# Fitting a helical minibinder to a PaaI family thioesterase

We begin with an 87-residue minibinder that lays its first and third helices across strands and neighbouring loops of a PaaI family thioesterase from a Euryarchaeota archaeon. Every structure and outcome here is a computed prediction, plausible but untested by experiment.

Target sequence: MASPPGPLALENDPRNPCIGCGPDHPTGLRLAFRREGDIVTTTFVASGRFQGWPERLHSGILYLAMLETANWTVYGLRGRVGVPVRTGALDAKRWIATGETLVLRGRLTSSAVDSAKAEIEAADEQGNVVAMLERDYEFLGRDAFLKRMGYETVPAALADALPE

Starting design: SARLQAEIRGLKALREIKKQFQKDIDDVAESGNDPALKARLMEKVRAFLAKQGFGKKDEILQDQLADMFQQEGVKLSDQEIRDLLKN

Here is the predicted structure of the unmutated complex.
């Protein structure tokens, strides 16, 4: 099987409105992703602007970052936009202090013609895994995808990622 | 592994950069990336990284720096990121 297309480019539209990965989002995470072999990675900074309890990263923000990593893992390794069909619980092993930096890594634990499963780890500055997340995806044809999402036409940002 | 150790070393550097220069980072972002403020931040970060022994061979740190600054709202080009590690 050939390597997934273009994840080294992991291109993102600057106008992308996503709170997780929109590169010019005024208040979002602005995560950017790279593929290195069979792993998709990003560096996530637990900024104080995302605190929940004082000086602690809001766990919902950690979850958001890991969900984005899961989506980009599937897209980056399979070259297709996956539709999530099951999202696991966030297995958070400790509180993250604001100011900490995490490495988020995603890999596929299963990959089939019409489906994939991803596992995401967050590791701290000492290399300890501090959170885990699983997510399962299906790959749909264009018409089924549009119907599932309620789109009338393919959004410009997804034109190259959707199969016919 | 050597890759994991390089990654950890880089993450520790990022934490120190934020610890020492968070106000400078915030000032650049809040100003809409004023060139003078950005240049001042870059020189402080470059000097810190040079003192810590980082240089142009530290490609993992290059990626980590790019990610951090984008997330903080500091816009640095690929060349500007490389300039932080010119040793």
């Amino acid at each position: 099987m050939a390597s997934p297309p273009g994840p080294l480019a992991l291109e993102n539209d600057p106008r992308n409105p996503c709170i997780g990965c929109g590169p010019d989002h005024p208040t979002g995470l602005r995560l950017a992703f790279r593929r290195e072999g069979d792993i998709v990675t990003t560096t996530f900074v637990a900024s104080g602007r995302f605190q929940g309890w004082p000086e602690r990263l809001h766990s919902g923000i950690l979850y958001l970052a890991m969900l984005e990593t899961a989506n980009w893992t599937v897209y980056g390794l399979r070259g297709r936009v996956g539709v999530p069909v099951r999202t696991g619980a966030l297995d958070a092993k400790r509180w993250i202090a604001t100011g900490e930096t995490l490495v988020l890594r995603g890999r596929l634990t299963s990959s089939a013609v019409d489906s994939a499963k991803a596992e995401i780890e967050a590791a701290d500055e000492q290399g300890n895994v501090v959170a885990m997340l699983e997510r399962d995806y299906e790959f749909l044809g264009r018409d089924a995808f549009l119907k599932r999402m309620g789109y009338e036409t393919v959004p410009a940002a997804l034109a190259d990622a959707l199969p016919e | 592994s050597a890759r994991l150790q390089a990654e950890i070393r880089g993450l520790k550097a990022l934490r120190e950069i934020k610890k020492q220069f968070q106000k400078d980072i915030d000032d650049v972002a809040e100003s809409g990336n004023d060139p003078a403020l950005k240049a001042r931040l870059m020189e402080k970060v470059r000097a810190f990284l040079a003192k810590q022994g980082f240089g142009k061979k530290d490609e993992i740190l290059q990626d980590q720096l790019a990610d951090m600054f984008q997330q903080e709202g500091v816009k640095l080009s690929d060349q500007e990121i490389r300039d932080l590690l010119k040793n």

Along helix 1, the binder's R3, E7 and R15 form salt bridges with the target's E36, R105 and E125, respectively, and its L11 rests on the target's T101, V103 and E125. Along helix 3, the binder's D63 and D67 pair with the target's R34, while its Q70 and Q71 hydrogen-bond to the target's backbone. All mutations are in the binder, and each variant is built on, and compared with, the best design so far.

## The polar contacts of helix 3

Take D67A first. Besides pairing with the target's R34, this aspartate lies against target T43 and hydrogen-bonds to its backbone. The mutation is predicted to destabilize the complex. No reliable pose emerges, but alanine can supply neither the charge nor the side-chain hydrogen bond, which probably explains the loss.

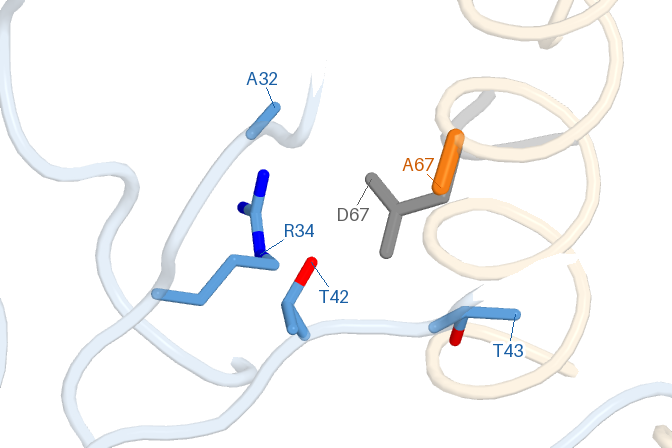
D67A beside target A32, R34, T42 and T43, with the old side chain in gray, the new one in orange and the target's residues in blue. Only one of the repeated predictions is pictured each time, with dashes for its possible hydrogen bonds; a bond that most other predictions lack is treated as absent in the text.

Now consider R3K+Q71E. R3 pairs with the target's E36, and Q71 makes backbone-mediated hydrogen bonds with target R30, T43, V45 and R49. Predicted affinity is far lower, and the binder's placement becomes uncertain. Glutamate cannot donate hydrogen bonds as glutamine's amide does, a plausible cause, though the mutations are not separated.

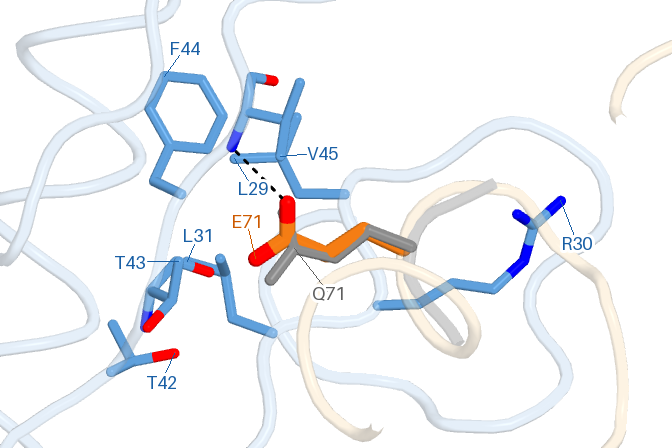
Q71E among target R30, L31, T43, F44 and V45.

## Along the face of helix 1

L11F+R15K changes the leucine lying on target T101, V103 and E125, along with the arginine paired to that glutamate. This variant is predicted to bind worse. Without a dependable pose we can only guess: the ring may fit awkwardly, or lysine may reach the glutamate less well.

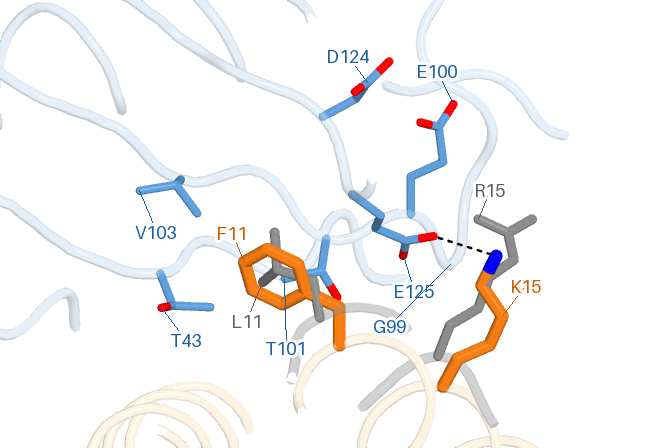
L11F+R15K near target T101, V103 and E125.

In E7G+L11M+K12L, the same leucine changes together with E7, which contacts target V103 and R105, and K12, which grazes target E125 and Q126. The combination is predicted to diminish binding sharply, and its contacts cannot be assigned. Glycine removes a salt bridge and tends to loosen helices, so it may contribute.

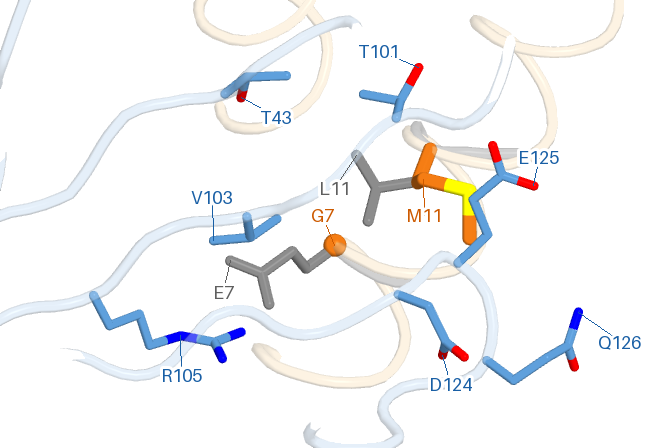
E7G+L11M near target T101, V103, R105 and E125, with the variant laid onto the earlier design's pose.

L11Y+D63Y+G73E again replaces the leucine, now alongside D63, a partner of target R34, and G73, a loop residue that brushes target R30. It is predicted to destabilize the complex greatly. No trustworthy arrangement appears; the lost charge pair and the added bulk are both possible causes.

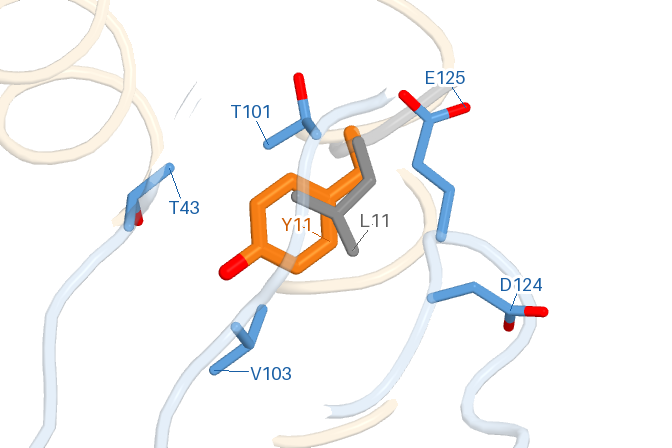
L11Y beside target T43, T101, V103 and E125.

Still working from the starting design, we move along helix 1 to K18Y. The lysine lies against the target's V45 and G99. This mutation is predicted to boost binding greatly. Tyrosine keeps those contacts, adds target S47 and hydrogen-bonds to the backbone of target G48. Elsewhere, the binder's L11 gains a backbone hydrogen bond with target T101, its L14 meets that threonine, and its K12 settles against target E125. The likely reason is that a rigid ring with a polar tip suits this loop and helps seat the whole helix. We carry K18Y forward.

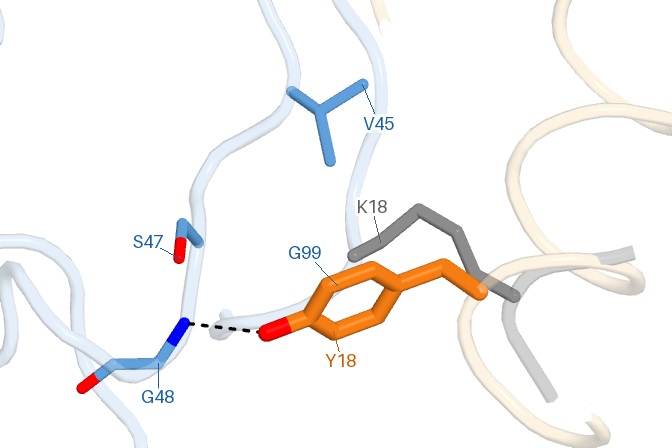
K18Y beside target V45, S47, G48 and G99.

Next comes L11H+E72S+G73Y. At this point L11 contacts target T101 and E125, E72 hydrogen-bonds to target S47, and G73 skims target R30. The variant is predicted to bind much worse. Y73 makes new contacts with target P26, T27, G28, R30 and R49, and H11 touches target T43, V103 and E125. However, the hydrogen bonds from positions 11 and 72 disappear. The added loop contacts apparently cannot offset those losses or the more polar side chain at 11.

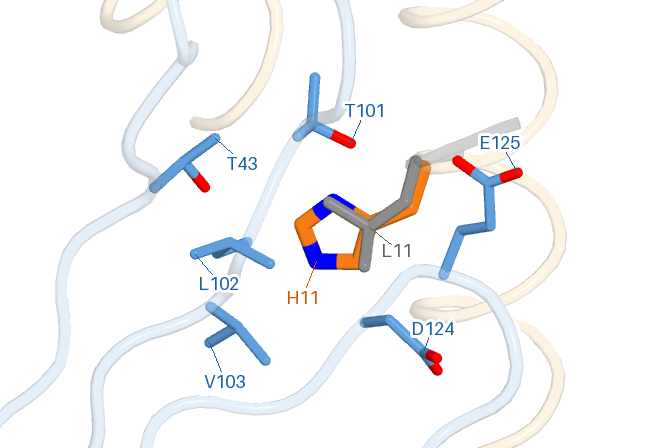
L11H among target T43, T101, V103 and E125.

What about E7Q+I8R+Y18Q? E7 pairs with target R105, I8 touches target G127, and Y18 covers the patch around target V45 and G48. Predicted affinity is much lower. R8 finds the backbone of target Q126, but Q7 loses the salt bridge and Q18 retains only target V45. The neighbouring contacts that arrived with tyrosine also vanish, consistent with the idea that its ring seats the helix.

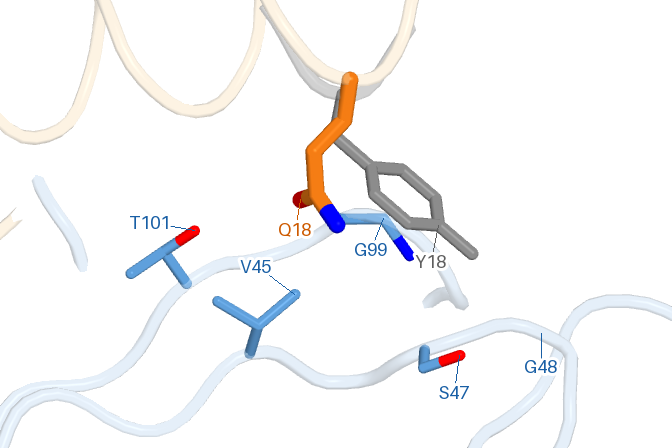
Y18Q near target V45, S47, G48, G99 and T101.

## Across the strands beneath both helices

L14K+Q70V+E72D alters residues that contact the target's T101, R30 backbone and S47, respectively. It is predicted to diminish binding severely, leaving no clear pose. A charge at a packing position, a branched residue in a helix and a shortened acid could each be responsible.

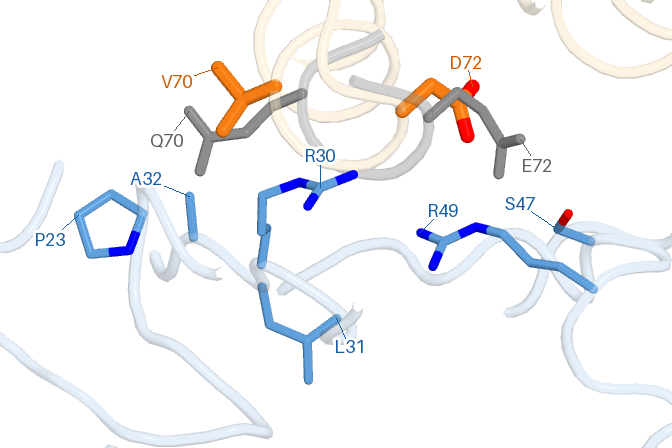
Q70V+E72D near target R30, A32, S47 and R49.

With Q64E+M68F, we change the residues resting on target T43 and V45. The pair is predicted to destabilize the complex. F68 still meets the valine, but E64 scarcely reaches the threonine, and the binder's L11 and D63 lose backbone hydrogen bonds. Although its D67 gains a bond to target T43, the new charge or ring may shift the overall fit unfavourably.

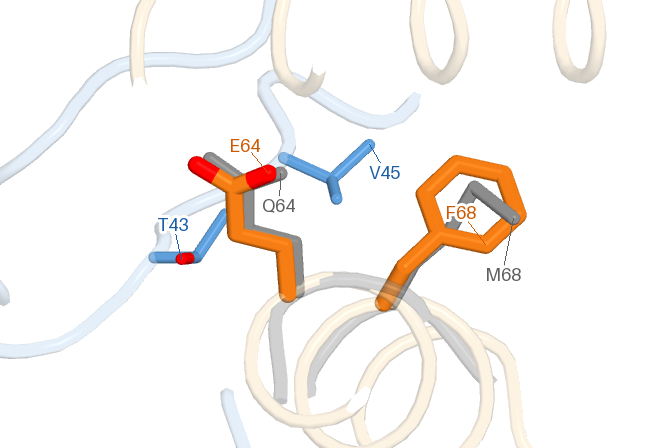
Q64E+M68F beside target T43 and V45.

Y18N+Q64H replaces the tyrosine at the target's G48 loop and the glutamine on target T43. This variant is predicted to bind worse. H64 hydrogen-bonds to the threonine, but N18 only grazes target V45. Asparagine is probably too short to span the surface that tyrosine covers.

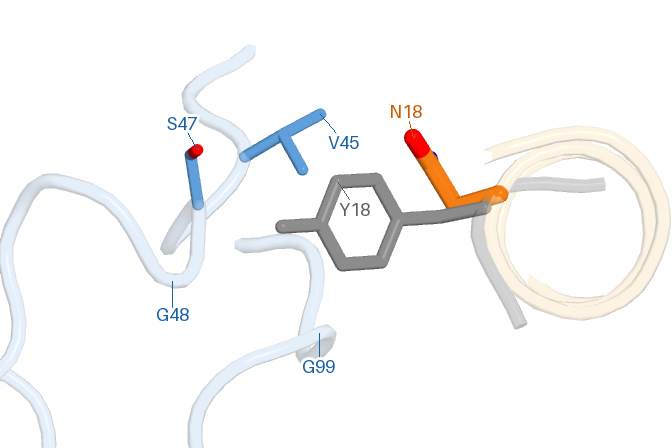
Y18N near target V45, S47, G48 and G99.

E7K+L11F+D63L changes the acids paired with target R105 and R34, plus the leucine on target T101. Here predicted affinity is far lower. K7 has no persistent contact, L63 touches target P7 and R34 without a salt bridge, and F11 packs broadly but lacks the backbone hydrogen bond. Leaving the target's arginines with fewer acidic partners is a likely cost.

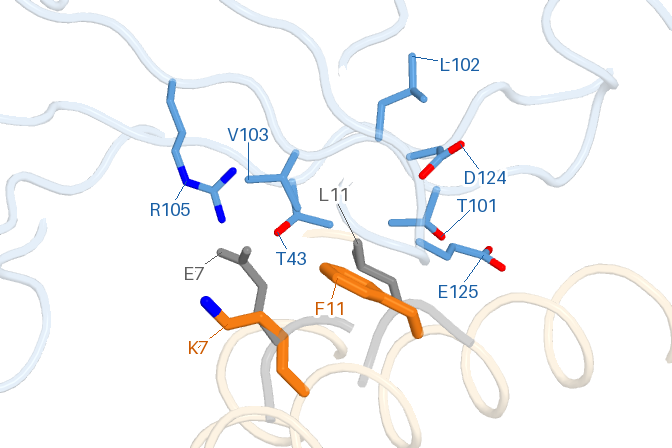
E7K+L11F near target T101, V103, R105 and E125.

Now try I8M+Q64M, where the old residues touch target G127 and T43, respectively. The pair is predicted to stabilize the complex. M8 extends across target E125, Q126 and G127, while M64 stays on the threonine. The binder's L11 adds contacts with target L102 and D124, and its D67 gains a hydrogen bond to target T43. Flexible, nonpolar methionines may mould well to these surfaces, though we cannot divide the credit. Both join K18Y in the best design so far.

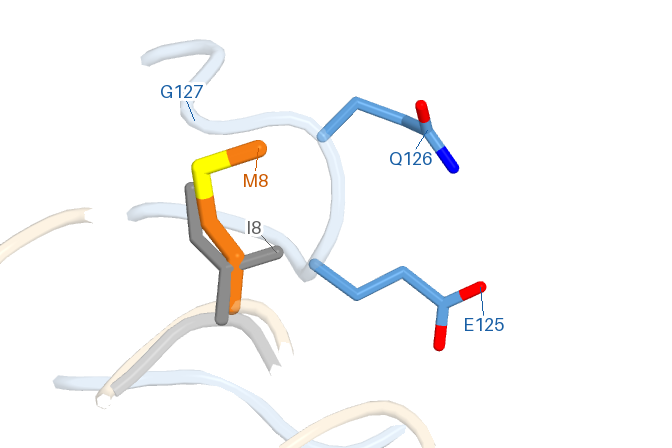
I8M beside target E125, Q126 and G127.

## The target's R30 loop and the flanking salt bridges

R3K+Q71F+K75R changes the partner of target E36, the glutamine bonded to the backbone of target T43 and V45, and a loop lysine just touching target D24. It is predicted to bind far worse. K3 keeps its salt bridge, and R75 makes no lasting contact. F71 nestles among target L29, L31, F44, V45 and F50, but gives up the amide's hydrogen bonds. Despite its oily surroundings, this site seems to need a partner for the target's backbone.

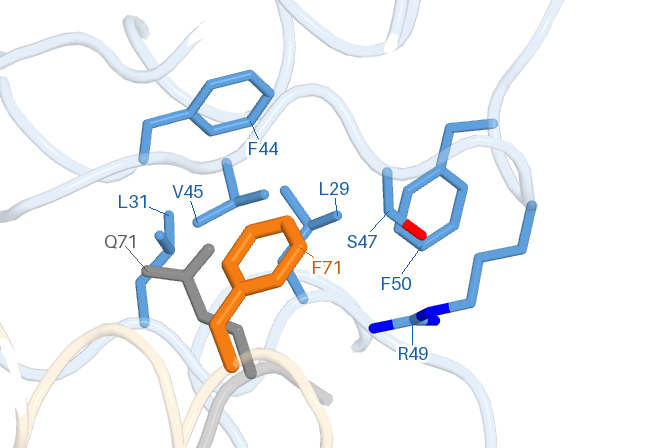
Q71F among target L29, L31, F44, V45 and F50.

In R3K+K12A+Q70R, the old residues contact target E36, E125 and the R30 backbone, respectively. Predicted affinity is higher. K3 preserves the salt bridge, A12 makes only glancing contact, and R70 lies along target R30 and A32, with a backbone hydrogen bond to the former. Packing by arginine's long side chain may explain the gain, although no mutation is isolated. All three are carried forward.

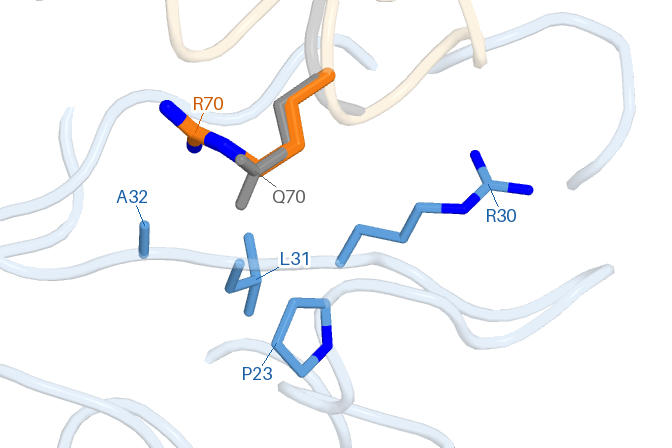
Q70R near target P23, R30, L31 and A32.

M64Q+M68L+R70Q changes the methionines on target T43 and V45 and the arginine on target R30 and A32. This is predicted to diminish binding. Q64 and L68 keep the same partners, and the binder's E72 even gains a salt bridge with target R49, but Q70 trades packing for hydrogen bonding. That lost packing may matter; the contacts say little about the other mutations.

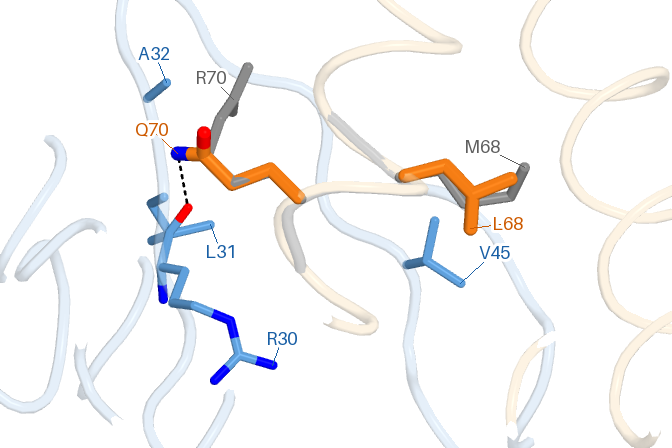
M68L+R70Q near target R30, L31, A32 and V45.

E7W replaces the glutamate that rests on target V103 and pairs with target R105. The mutation is predicted to destabilize the complex. Tryptophan touches both residues but cannot form the salt bridge, and the binder's Q71 loses its bond to the backbone of target T43. Charge appears more useful here than extra surface.

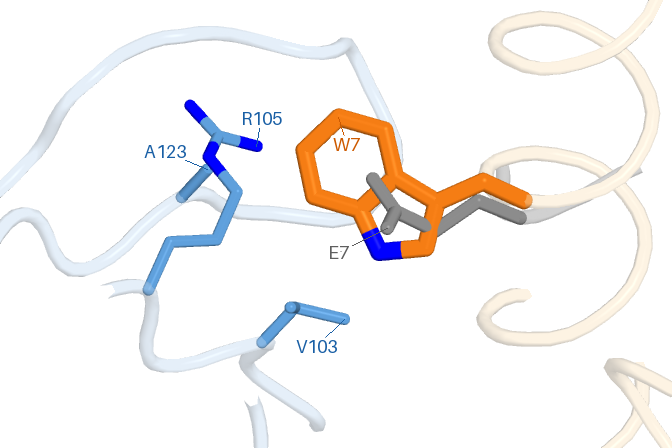
E7W beside target V103, R105 and A123.

## The interface as a whole

The best design overall carries R3K+I8M+K12A+K18Y+Q64M+Q70R. It is predicted to bind far better than the starting design, and its interface is modelled with confidence.

Final design: SAKLQAEMRGLAALREIYKQFQKDIDDVAESGNDPALKARLMEKVRAFLAKQGFGKKDEILQDMLADMFRQEGVKLSDQEIRDLLKN

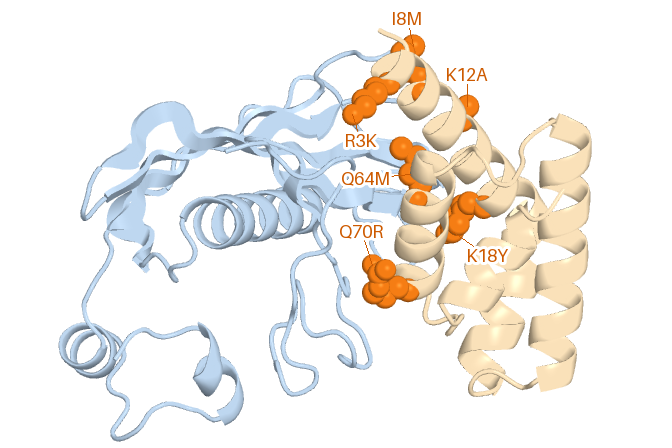
The final complex, with the target in pale blue, the binder in pale orange and side chains that differ from the start as orange spheres.

So what does this target want? On the binder's helix 1, the predictions most clearly favour tyrosine at 18, spanning target V45 and the adjoining loop. They also favour an acid at 7 opposite target R105. Methionine at 8 and leucine at 11 appear to supply suitable nonpolar packing, although that evidence comes from combined mutations. Position 3 keeps its salt bridge with either arginine or lysine.

On the binder's helix 3, the predictions favour aspartate at 67, and probably at 63, facing target R34. With less certainty about each individual position, they favour methionines at 64 and 68 over target T43 and V45, arginine at 70 along the target's R30 loop, and glutamine at 71 to satisfy the target's backbone.

They argue against removing those acids, shrinking the tyrosine, or placing rings at binder positions 11 and 71. Extra packing is expected to help most when the existing salt bridges and backbone hydrogen bonds stay in place.